Designing a minibinder for a bis(5'-nucleosyl)-tetraphosphatase

Target, the asymmetrical bis(5'-nucleosyl)-tetraphosphatase from the TACK group: MLWKDVLKNMLKEYSAGAVLFGNFANNERKFLLLHYTSGHWDFPKGNVEAGETETETVKREIFEETGITDIRFVEGFVQPTFYKYKRGGSLVHKKVSFYLAQTATSSIKLSNEHQDFLWAECFSALTTLTYRSARDILVSADKFIKDRQKI

Starting binder, 94 residues: MKEKEELFEELFKILGGEYKEEFIVEIKGEPKKVTLWANFYDGDPPTYNIVLLESETDEEYFYAIFNAKGELVEFEIDEDLVKVLKEIIKALKQ

Predicted structure:
Amino acid sequence: MLWKDVLKNMLKEYSAGAVLFGNFANNERKFLLLHYTSGHWDFPKGNVEAGETETETVKREIFEETGITDIRFVEGFVQPTFYKYKRGGSLVHKKVSFYLAQTATSSIKLSNEHQDFLWAECFSALTTLTYRSARDILVSADKFIKDRQKI
Amino acid sequence: MKEKEELFEELFKILGGEYKEEFIVEIKGEPKKVTLWANFYDGDPPTYNIVLLESETDEEYFYAIFNAKGELVEFEIDEDLVKVLKEIIKALKQ
């Protein structure tokens, strides 16, 4: 913790997640959404633990939340987001990084943290995601995939 | 009403709660690439926040936090950066 951060009573938090997609049997691109017990729909994500890289966090969180192990990252897609908020009287500076990853596995073994899941095409996923920031990330991810496939 | 408060309230009104843009601004005589982040945080309670960060280092220049009703709750900005806040507001109004 930097001297300046101590004077401001500030904490730093880091999370990483992924837009996870698959082209399943009918070659239909679908994105994984999770219904968190808090009530919102979002991508799989979690806190970066000590000694982890962001992509190691993504692999761990996807496995813990879904049971999926066969993810492949799409190079060149990383979307950071930053937040400032208060927790227990402390200011928190939070960075969340979203990667793009592909799987061939559609079966899901949900953790206790989630009440449901959905494999959805882009339009349906946009109407299901709770937060605008997640919808914007999905639009960027879908465009990124399409641009690479164009060639 | 304090000038700084009024500036952050004006900025929040312009941005509409969620926004991102890069700017080139002058800080201590040096051009700096900065990113303005405006986000909703679904905490307990939920809040909106605005943060100006240096784009390469994520060094924080200023922030403001608004409650779910859009009322300013907290902010911090050094006096020498008020000019930067005014410049950003002006650029966004174009």
């Amino acid at each position: 913790m930097l001297w300046k951060d101590v004077l401001k009573n500030m904490l730093k938090e880091y999370s990483a997640g992924a837009v996870l997609f698959g082209n399943f049997a009918n070659n239909e691109r679908k994105f994984l959404l999770l219904h968190y017990t808090s009530g919102h729909w979002d991508f799989p994500k979690g806190n970066v633990e000590a000694g982890e890289t962001e992509t190691e966090t993504v692999k761990r969180e996807i496995f813990e939340e879904t049971g999926i192990t066969d993810i492949r990252f799409v190079e060149g897609f990383v979307q950071p987001t930053f937040y400032k908020y208060k927790r227990g009287g402390s200011l928190v500076h939070k960075k969340v990084s979203f990667y793009l990853a592909q799987t061939a596995t559609s079966s899901i073994k949900l953790s206790n943290e989630h009440q449901d899941f959905l494999w959805a095409e882009c339009f349906s996923a946009l109407t299901t995601l709770t937060y605008r920031s997640a919808r914007d990330i999905l639009v960027s991810a879908d465009k990124f995939i399409k641009d690479r496939q164009k060639i | 009403m304090k000038e700084k408060e009024e500036l952050f309230e004006e900025l929040f009104k312009i941005l509409g709660g969620e926004y991102k843009e890069e700017f080139i601004v002058e800080i201590k005589g040096e051009p700096k690439k900065v990113t303005l982040w405006a986000n909703f945080y679904d905490g307990d309670p939920p809040t909106y926040n605005i943060v100006l960060l240096e784009s390469e280092t994520d060094e924080e220049y200023f922030y403001a936090i608004f409650n779910a009703k859009g009322e300013l709750v907290e902010f911090e900005i050094d006096e020498d950066l008020v000019k930067v806040l005014k410049e950003i507001i002006k650029a966004l109004k174009q």

The site centered on a target strand running from P80 to K86, where aromatic residues were interspersed with lysines. It extended to L91, H93 and K95 on another strand, and to Y131 and R132 where a loop met a helix. The binder faced it with its strands and loops. All structures and outcomes here were computed, and none was tested experimentally. Each step mutated the template, meaning the best design so far, and was compared with it.

Step 1 made F40→I and E74→A in the starting binder. F40, on its second strand, had rested against target Y131, and E74, on its fifth, had formed a salt bridge with target K86. With these mutations, the predicted complex seemed far more loosely bound, and the binder had no reliable placement. Losing either the aromatic ring or the charge pair could have been responsible.

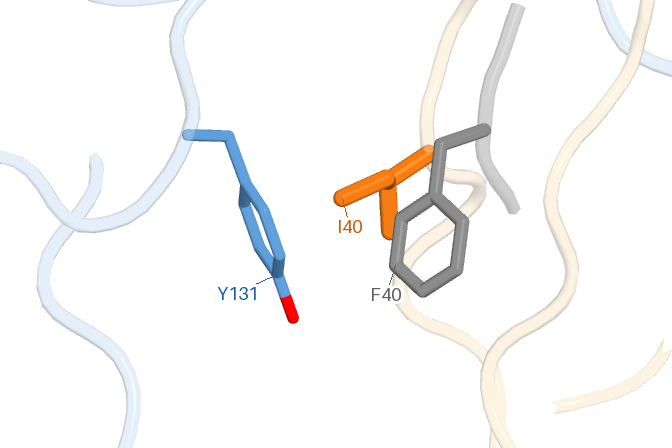
F40→I near target Y131, with the old side chain in gray, the new one in orange and target residues in blue. Each close-up shows one of several predicted models, with close polar atoms joined by dashes; the discussion ignores those that don't recur across predictions.

Step 2 combined L53→F and E59→A. L53, on the third strand, had lain against target F82 and H93, while the loop residue E59 had no lasting target contact. Carrying both, the binder was predicted to interact much more weakly than the template. No dependable pose emerged. Phenylalanine may have been too bulky beside the two target rings, though an indirect effect of A59 remained possible.

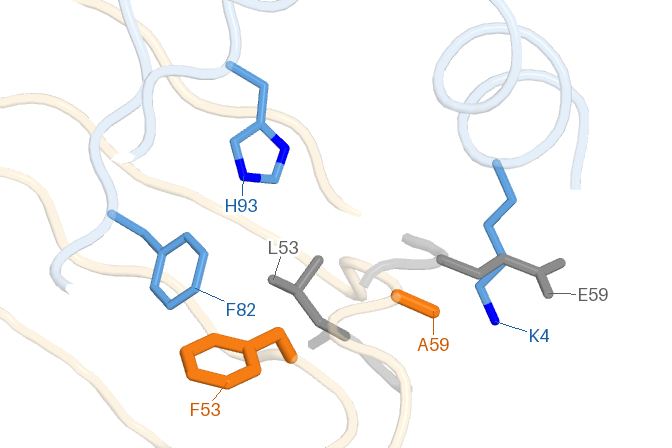
L53→F and E59→A, with target K4, F82 and H93.

Step 3 paired E5→Q with I65→V. E5, in the first helix, had no regular contact with the target, and I65, on the fourth strand, had touched target K84 and Y85. The prediction was a large regression, with the binder's position unresolved. Valine is one carbon smaller and may have left a gap, but the helix mutation could also have contributed.

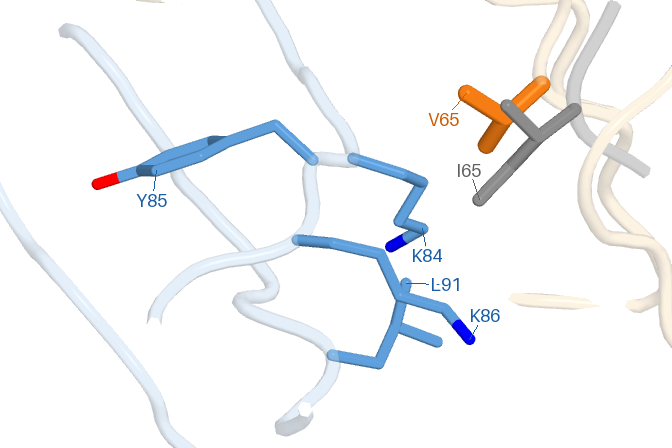
I65→V, with target K84, Y85, K86 and L91.

Step 4 introduced E18→W and N49→M. E18, in a loop, had leaned on target R132. N49, on the third strand, had met target Y83 and K84 and hydrogen-bonded to the K84 backbone. The modelled complex appeared much looser, with no settled arrangement. Methionine cannot replace an amide's hydrogen bonding, and tryptophan put a large neutral ring where an acid had faced an arginine, so both were plausible liabilities.

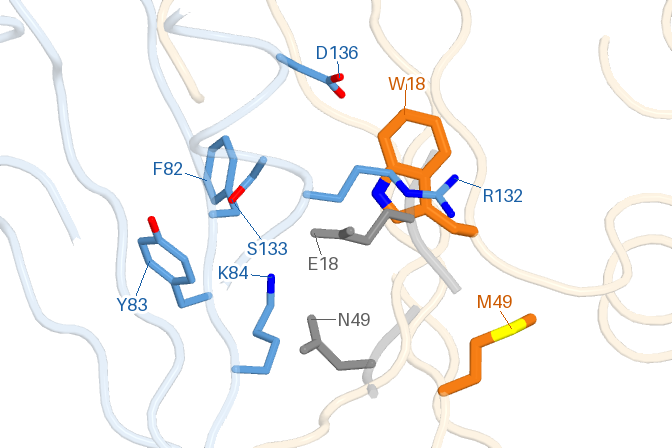
E18→W and N49→M, with target F82, Y83, K84, R132, S133 and D136.

Step 5 tried I65→V with E74→K, changing the binder's contact with target K84 and Y85 and its salt bridge to target K86. The predicted interaction was far weaker than the template's, and the pose was uncertain. A lysine facing K86 would be expected to repel it, possibly compounding a poorer fit at position 65.

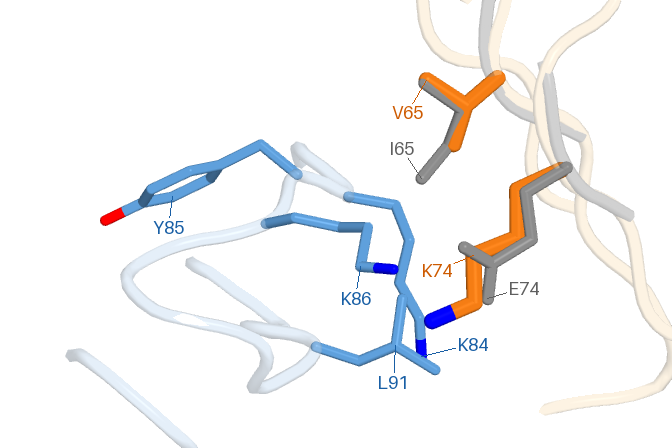
I65→V and E74→K laid onto the template's pose, with target K84, Y85, K86 and L91.

Step 6 made E18→A and T47→F. E18 had contacted target R132, whereas T47, on the third strand, had only grazed target Y85. This was a major regression in the prediction, leaving no trustworthy docking. Alanine removed the acid near R132, and phenylalanine may have needed more room than threonine had occupied.

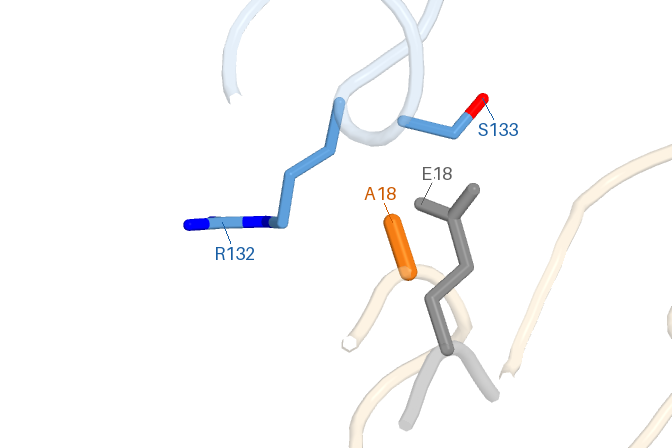
E18→A, with target R132 and S133.

Step 7 combined T47→M and Y63→I. T47 had brushed target Y85, and Y63, on the fourth strand, had lain against target K84 and L91. With this pair, the computed complex seemed far less tightly bound and lacked a well-defined pose. A flat ring can cover the hydrocarbon part of a lysine, which isoleucine may have done poorly. Replacing threonine may also have unsettled the binder's strand.

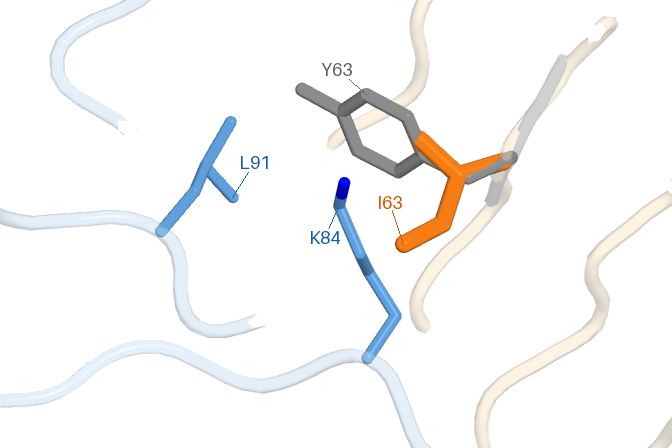
Y63→I laid onto the template's pose, with target K84 and L91.

Step 8 paired W37→F with E76→P. W37, on the second strand, had spanned target P80, T81 and F82, while E76, on the fifth, had just reached target K8. The binder carrying them was predicted to engage much more weakly, and it could not be placed with confidence. Phenylalanine offers less surface than tryptophan, and proline, which lacks a backbone NH, often disrupts strands.

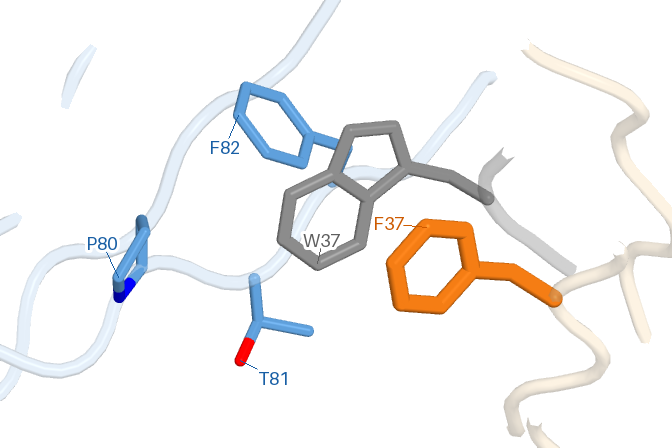
W37→F, with target P80, T81 and F82.

Step 9 introduced E5→M and D58→E. E5 had made no persistent target contact. D58, in a loop, had touched target F82 and formed a salt bridge with target K95. The prediction was a large improvement, and this design became the template. E58 kept the same partners, M5 made no steady target contact, and binder E18 gained a hydrogen bond to the backbone of target R132. The longer acid may have reached K95 more comfortably, or methionine may have stabilized the helix, but the contacts did not clearly explain so large a gain.

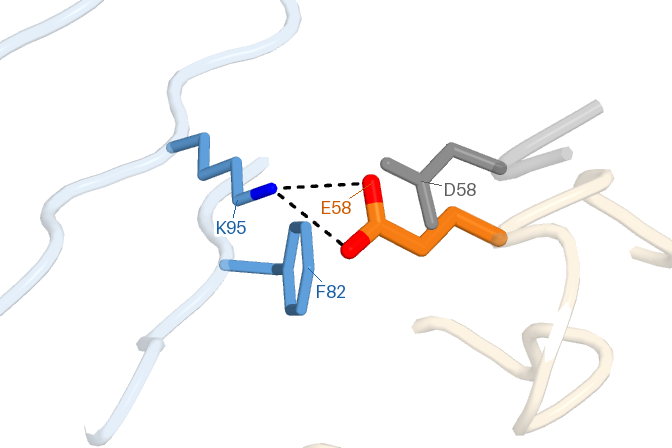
D58→E, with target F82 and K95.

Step 10 made K20→L and E60→D in that template. K20, on the first strand, had no consistent target partner, while E60, in a loop, had formed a salt bridge with target K84. The predicted complex seemed far more loosely bound, with no convincing pose. Aspartate kept the charge but may have been too short to reach K84, although L20 could not be ruled out as the cause.

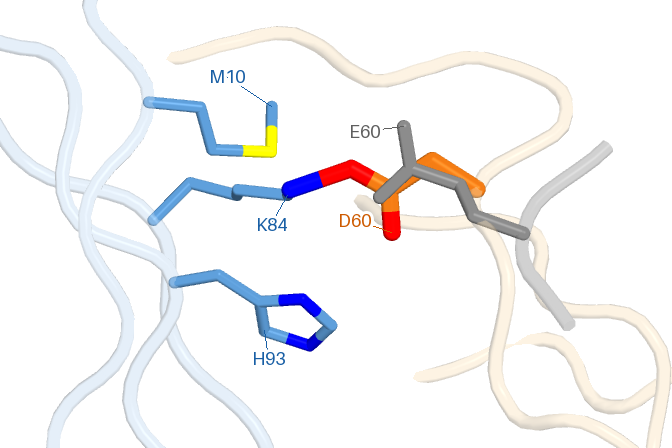
E60→D, with target M10, K84 and H93.

Step 11 combined V51→L and E74→D. V51, on the third strand, had made only glancing contact with target K84, and E74 had paired with target K86. Carrying these, the binder formed a stronger predicted interaction and became the new template. L51 now nestled against target F82, Y83 and K84. D74 lay against K86 and kept the salt bridge, and binder N39 gained a hydrogen bond to target T81. Leucine probably filled space that valine had left open, though the shorter acid may have helped too.

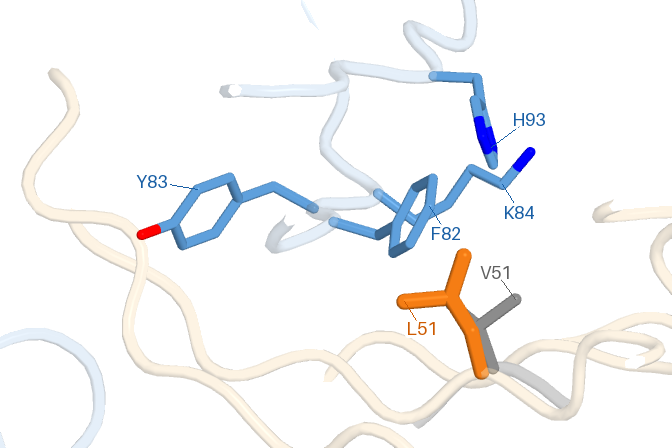
V51→L, with target F82, Y83, K84 and H93.

Step 12 tried Y63→L and D74→P. Y63 had covered target K84 and L91, and D74 had held the salt bridge to target K86. The result was a steep predicted regression without a reliable pose. As in step 7, an aliphatic residue may have been a poor substitute for the ring, while proline removed the charge and could have distorted the fifth strand.

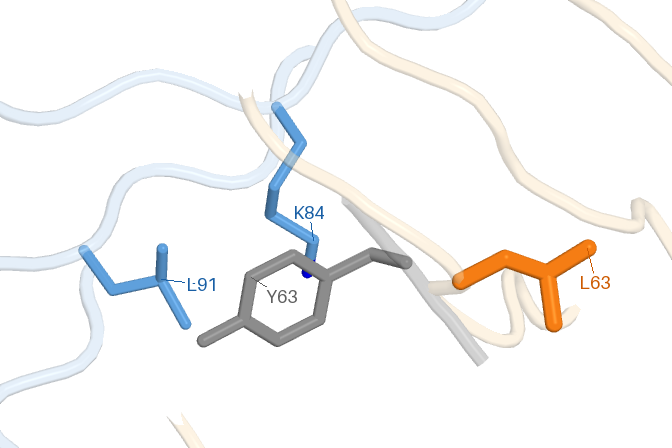
Y63→L laid onto the template's pose, with target K84 and L91.

Step 13 paired W37→F with E76→S. W37 had rested on target P80, T81 and F82, and E76 by now formed a salt bridge with target K8. With both mutations, the modelled complex appeared much looser. Neither new residue kept steady contact with the target. Binder N39 and D42 lost their hydrogen bonds to target T81 and Y131, and binder I65 came away from target Y85. This suggested that losing contacts at the edges had shifted the wider interface.

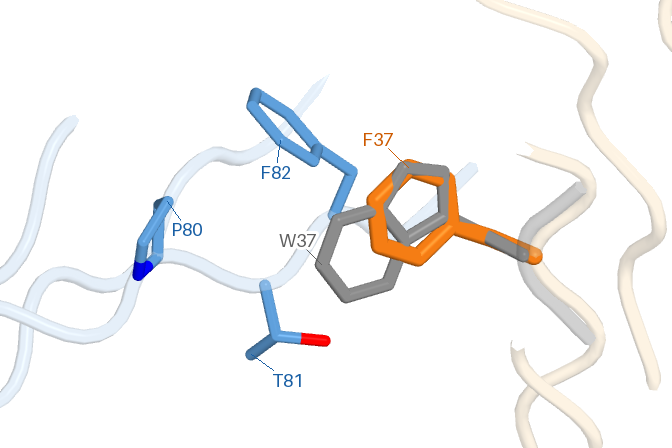
W37→F, with target P80, T81 and F82.

Step 14 made W37→V and Y41→W, both on the second strand. W37 had covered target P80 to F82, and Y41 had lain against target Y83 and Y85, hydrogen-bonding to the latter. The predicted interaction was weaker than the template's. V37 only skimmed target T81 and F82. W41 kept both tyrosine neighbors and reached target K94, but lacked the hydrogen bond. Binder K20 gained a hydrogen bond to the target P80 backbone, while binder F40 lost touch with target Y131. The new contacts may have partly offset the losses, since the drop was milder than in either W37→F pair.

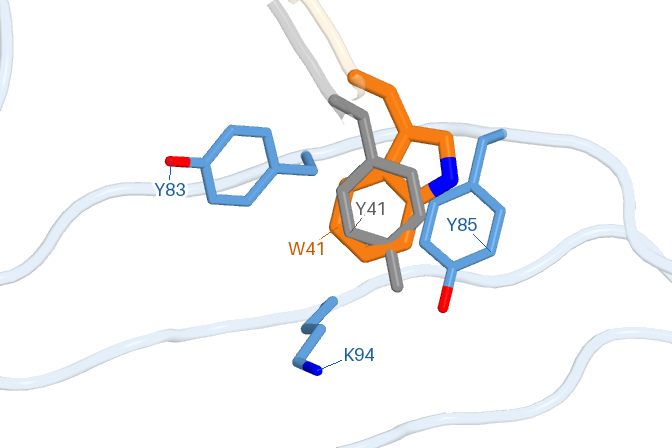
Y41→W, with target Y83, Y85 and K94.

Step 15 combined W37→F and D42→E. W37 had touched target P80, T81 and F82, and the loop residue D42 had rested against target Y131 and hydrogen-bonded to it. This was a large predicted regression. F37 reached only F82, while E42 kept the Y131 contacts and added hydrogen bonds to target S38 and H40. Those bonds apparently did not compensate for reduced coverage at position 37, or came with a strained loop.

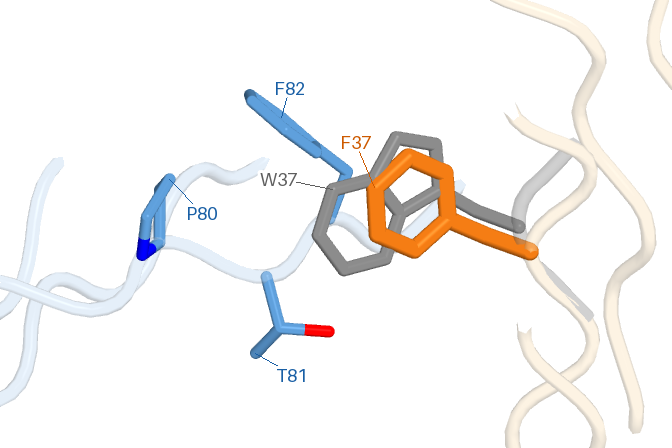
W37→F, with target P80, T81 and F82.

Step 16 introduced N39→L and I65→V. N39, on the second strand, had touched target Y83 and hydrogen-bonded to target T81 and the F82 backbone. I65 had met target K84 and Y85. The computed complex seemed far more loosely bound, and no clear pose was found. Leucine resembles asparagine in size but cannot make those bonds. Valine at 65 was again a suspect, though it was never tested alone.

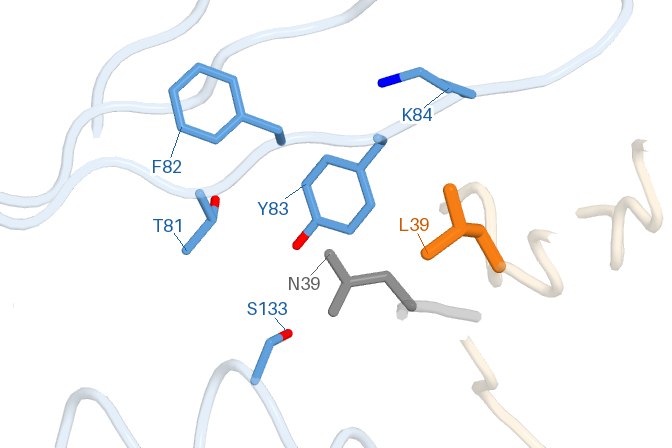
N39→L, with target T81, F82, Y83, K84 and S133.

Step 17 tried E18→D and E58→K. E18 had lain against target Y131 and R132 and hydrogen-bonded with R132, and E58 had touched target F82 and paired with target K95. The binder carrying these was predicted to interact far more weakly, with its placement in doubt. Lysine likely repelled K95, and aspartate may have fallen short of the R132 backbone.

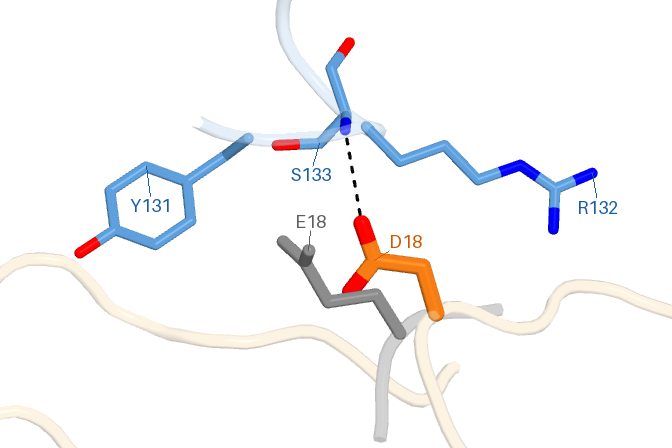
E18→D, with target Y131, R132 and S133.

Step 18 made K20→E and W37→Y. K20 had no stable target contact, and W37 had spanned target P80 to F82. The prediction showed a large regression and no dependable pose. Tyrosine, like phenylalanine and valine, probably could not match the indole's coverage, although the charge reversal at position 20 may also have mattered.

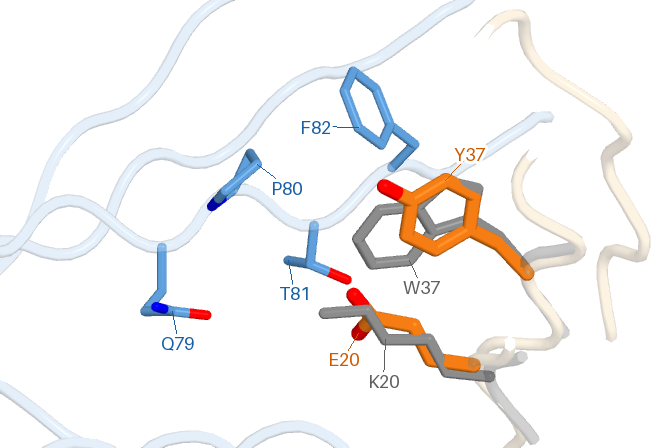
W37→Y and K20→E laid onto the template's pose, with target Q79, P80, T81 and F82.

The best design came from step 11 and carried E5→M, V51→L, D58→E and E74→D. It was predicted to bind far better than the starting binder, with a confidently modelled interface.

Final binder: MKEKMELFEELFKILGGEYKEEFIVEIKGEPKKVTLWANFYDGDPPTYNILLLESETEEEYFYAIFNAKGELVDFEIDEDLVKVLKEIIKALKQ

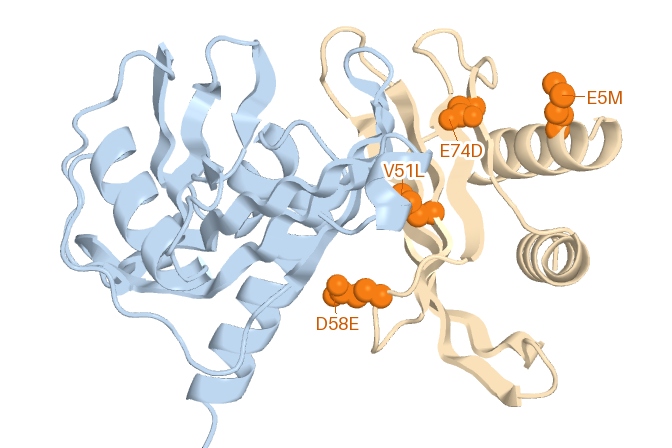
The final complex, with the target in pale blue, the binder in pale orange and the side chains that differ from the start as orange spheres.

Because mutations always came in pairs, the preferences at single positions were inferences. The predictions favored close coverage of the target's P80 to Y85 stretch, with binder W37 over P80 to F82, leucines at 51 and 53 beside F82, Y41 against Y83 and Y85, and Y63 and I65 against K84. Within that patch, they favored the amides of binder N39 and N49, which bonded to the target backbone. At the target's Y131 and R132, they favored an aromatic residue at binder position 40 and the acids E18 and D42.

Around the rim, the predictions favored acids facing the target's lysines: binder E58 for K95, E60 for K84, D74 for K86 and E76 for K8. Length seemed to matter as well as charge, since swaps between aspartate and glutamate appeared in both gains and losses. The predictions disfavored designs that replaced W37, put aliphatic residues at 40 or 63, shortened I65, enlarged T47 or L53, removed the backbone-binding amides, placed proline in the fifth strand, or set a lysine opposite one of the target's own.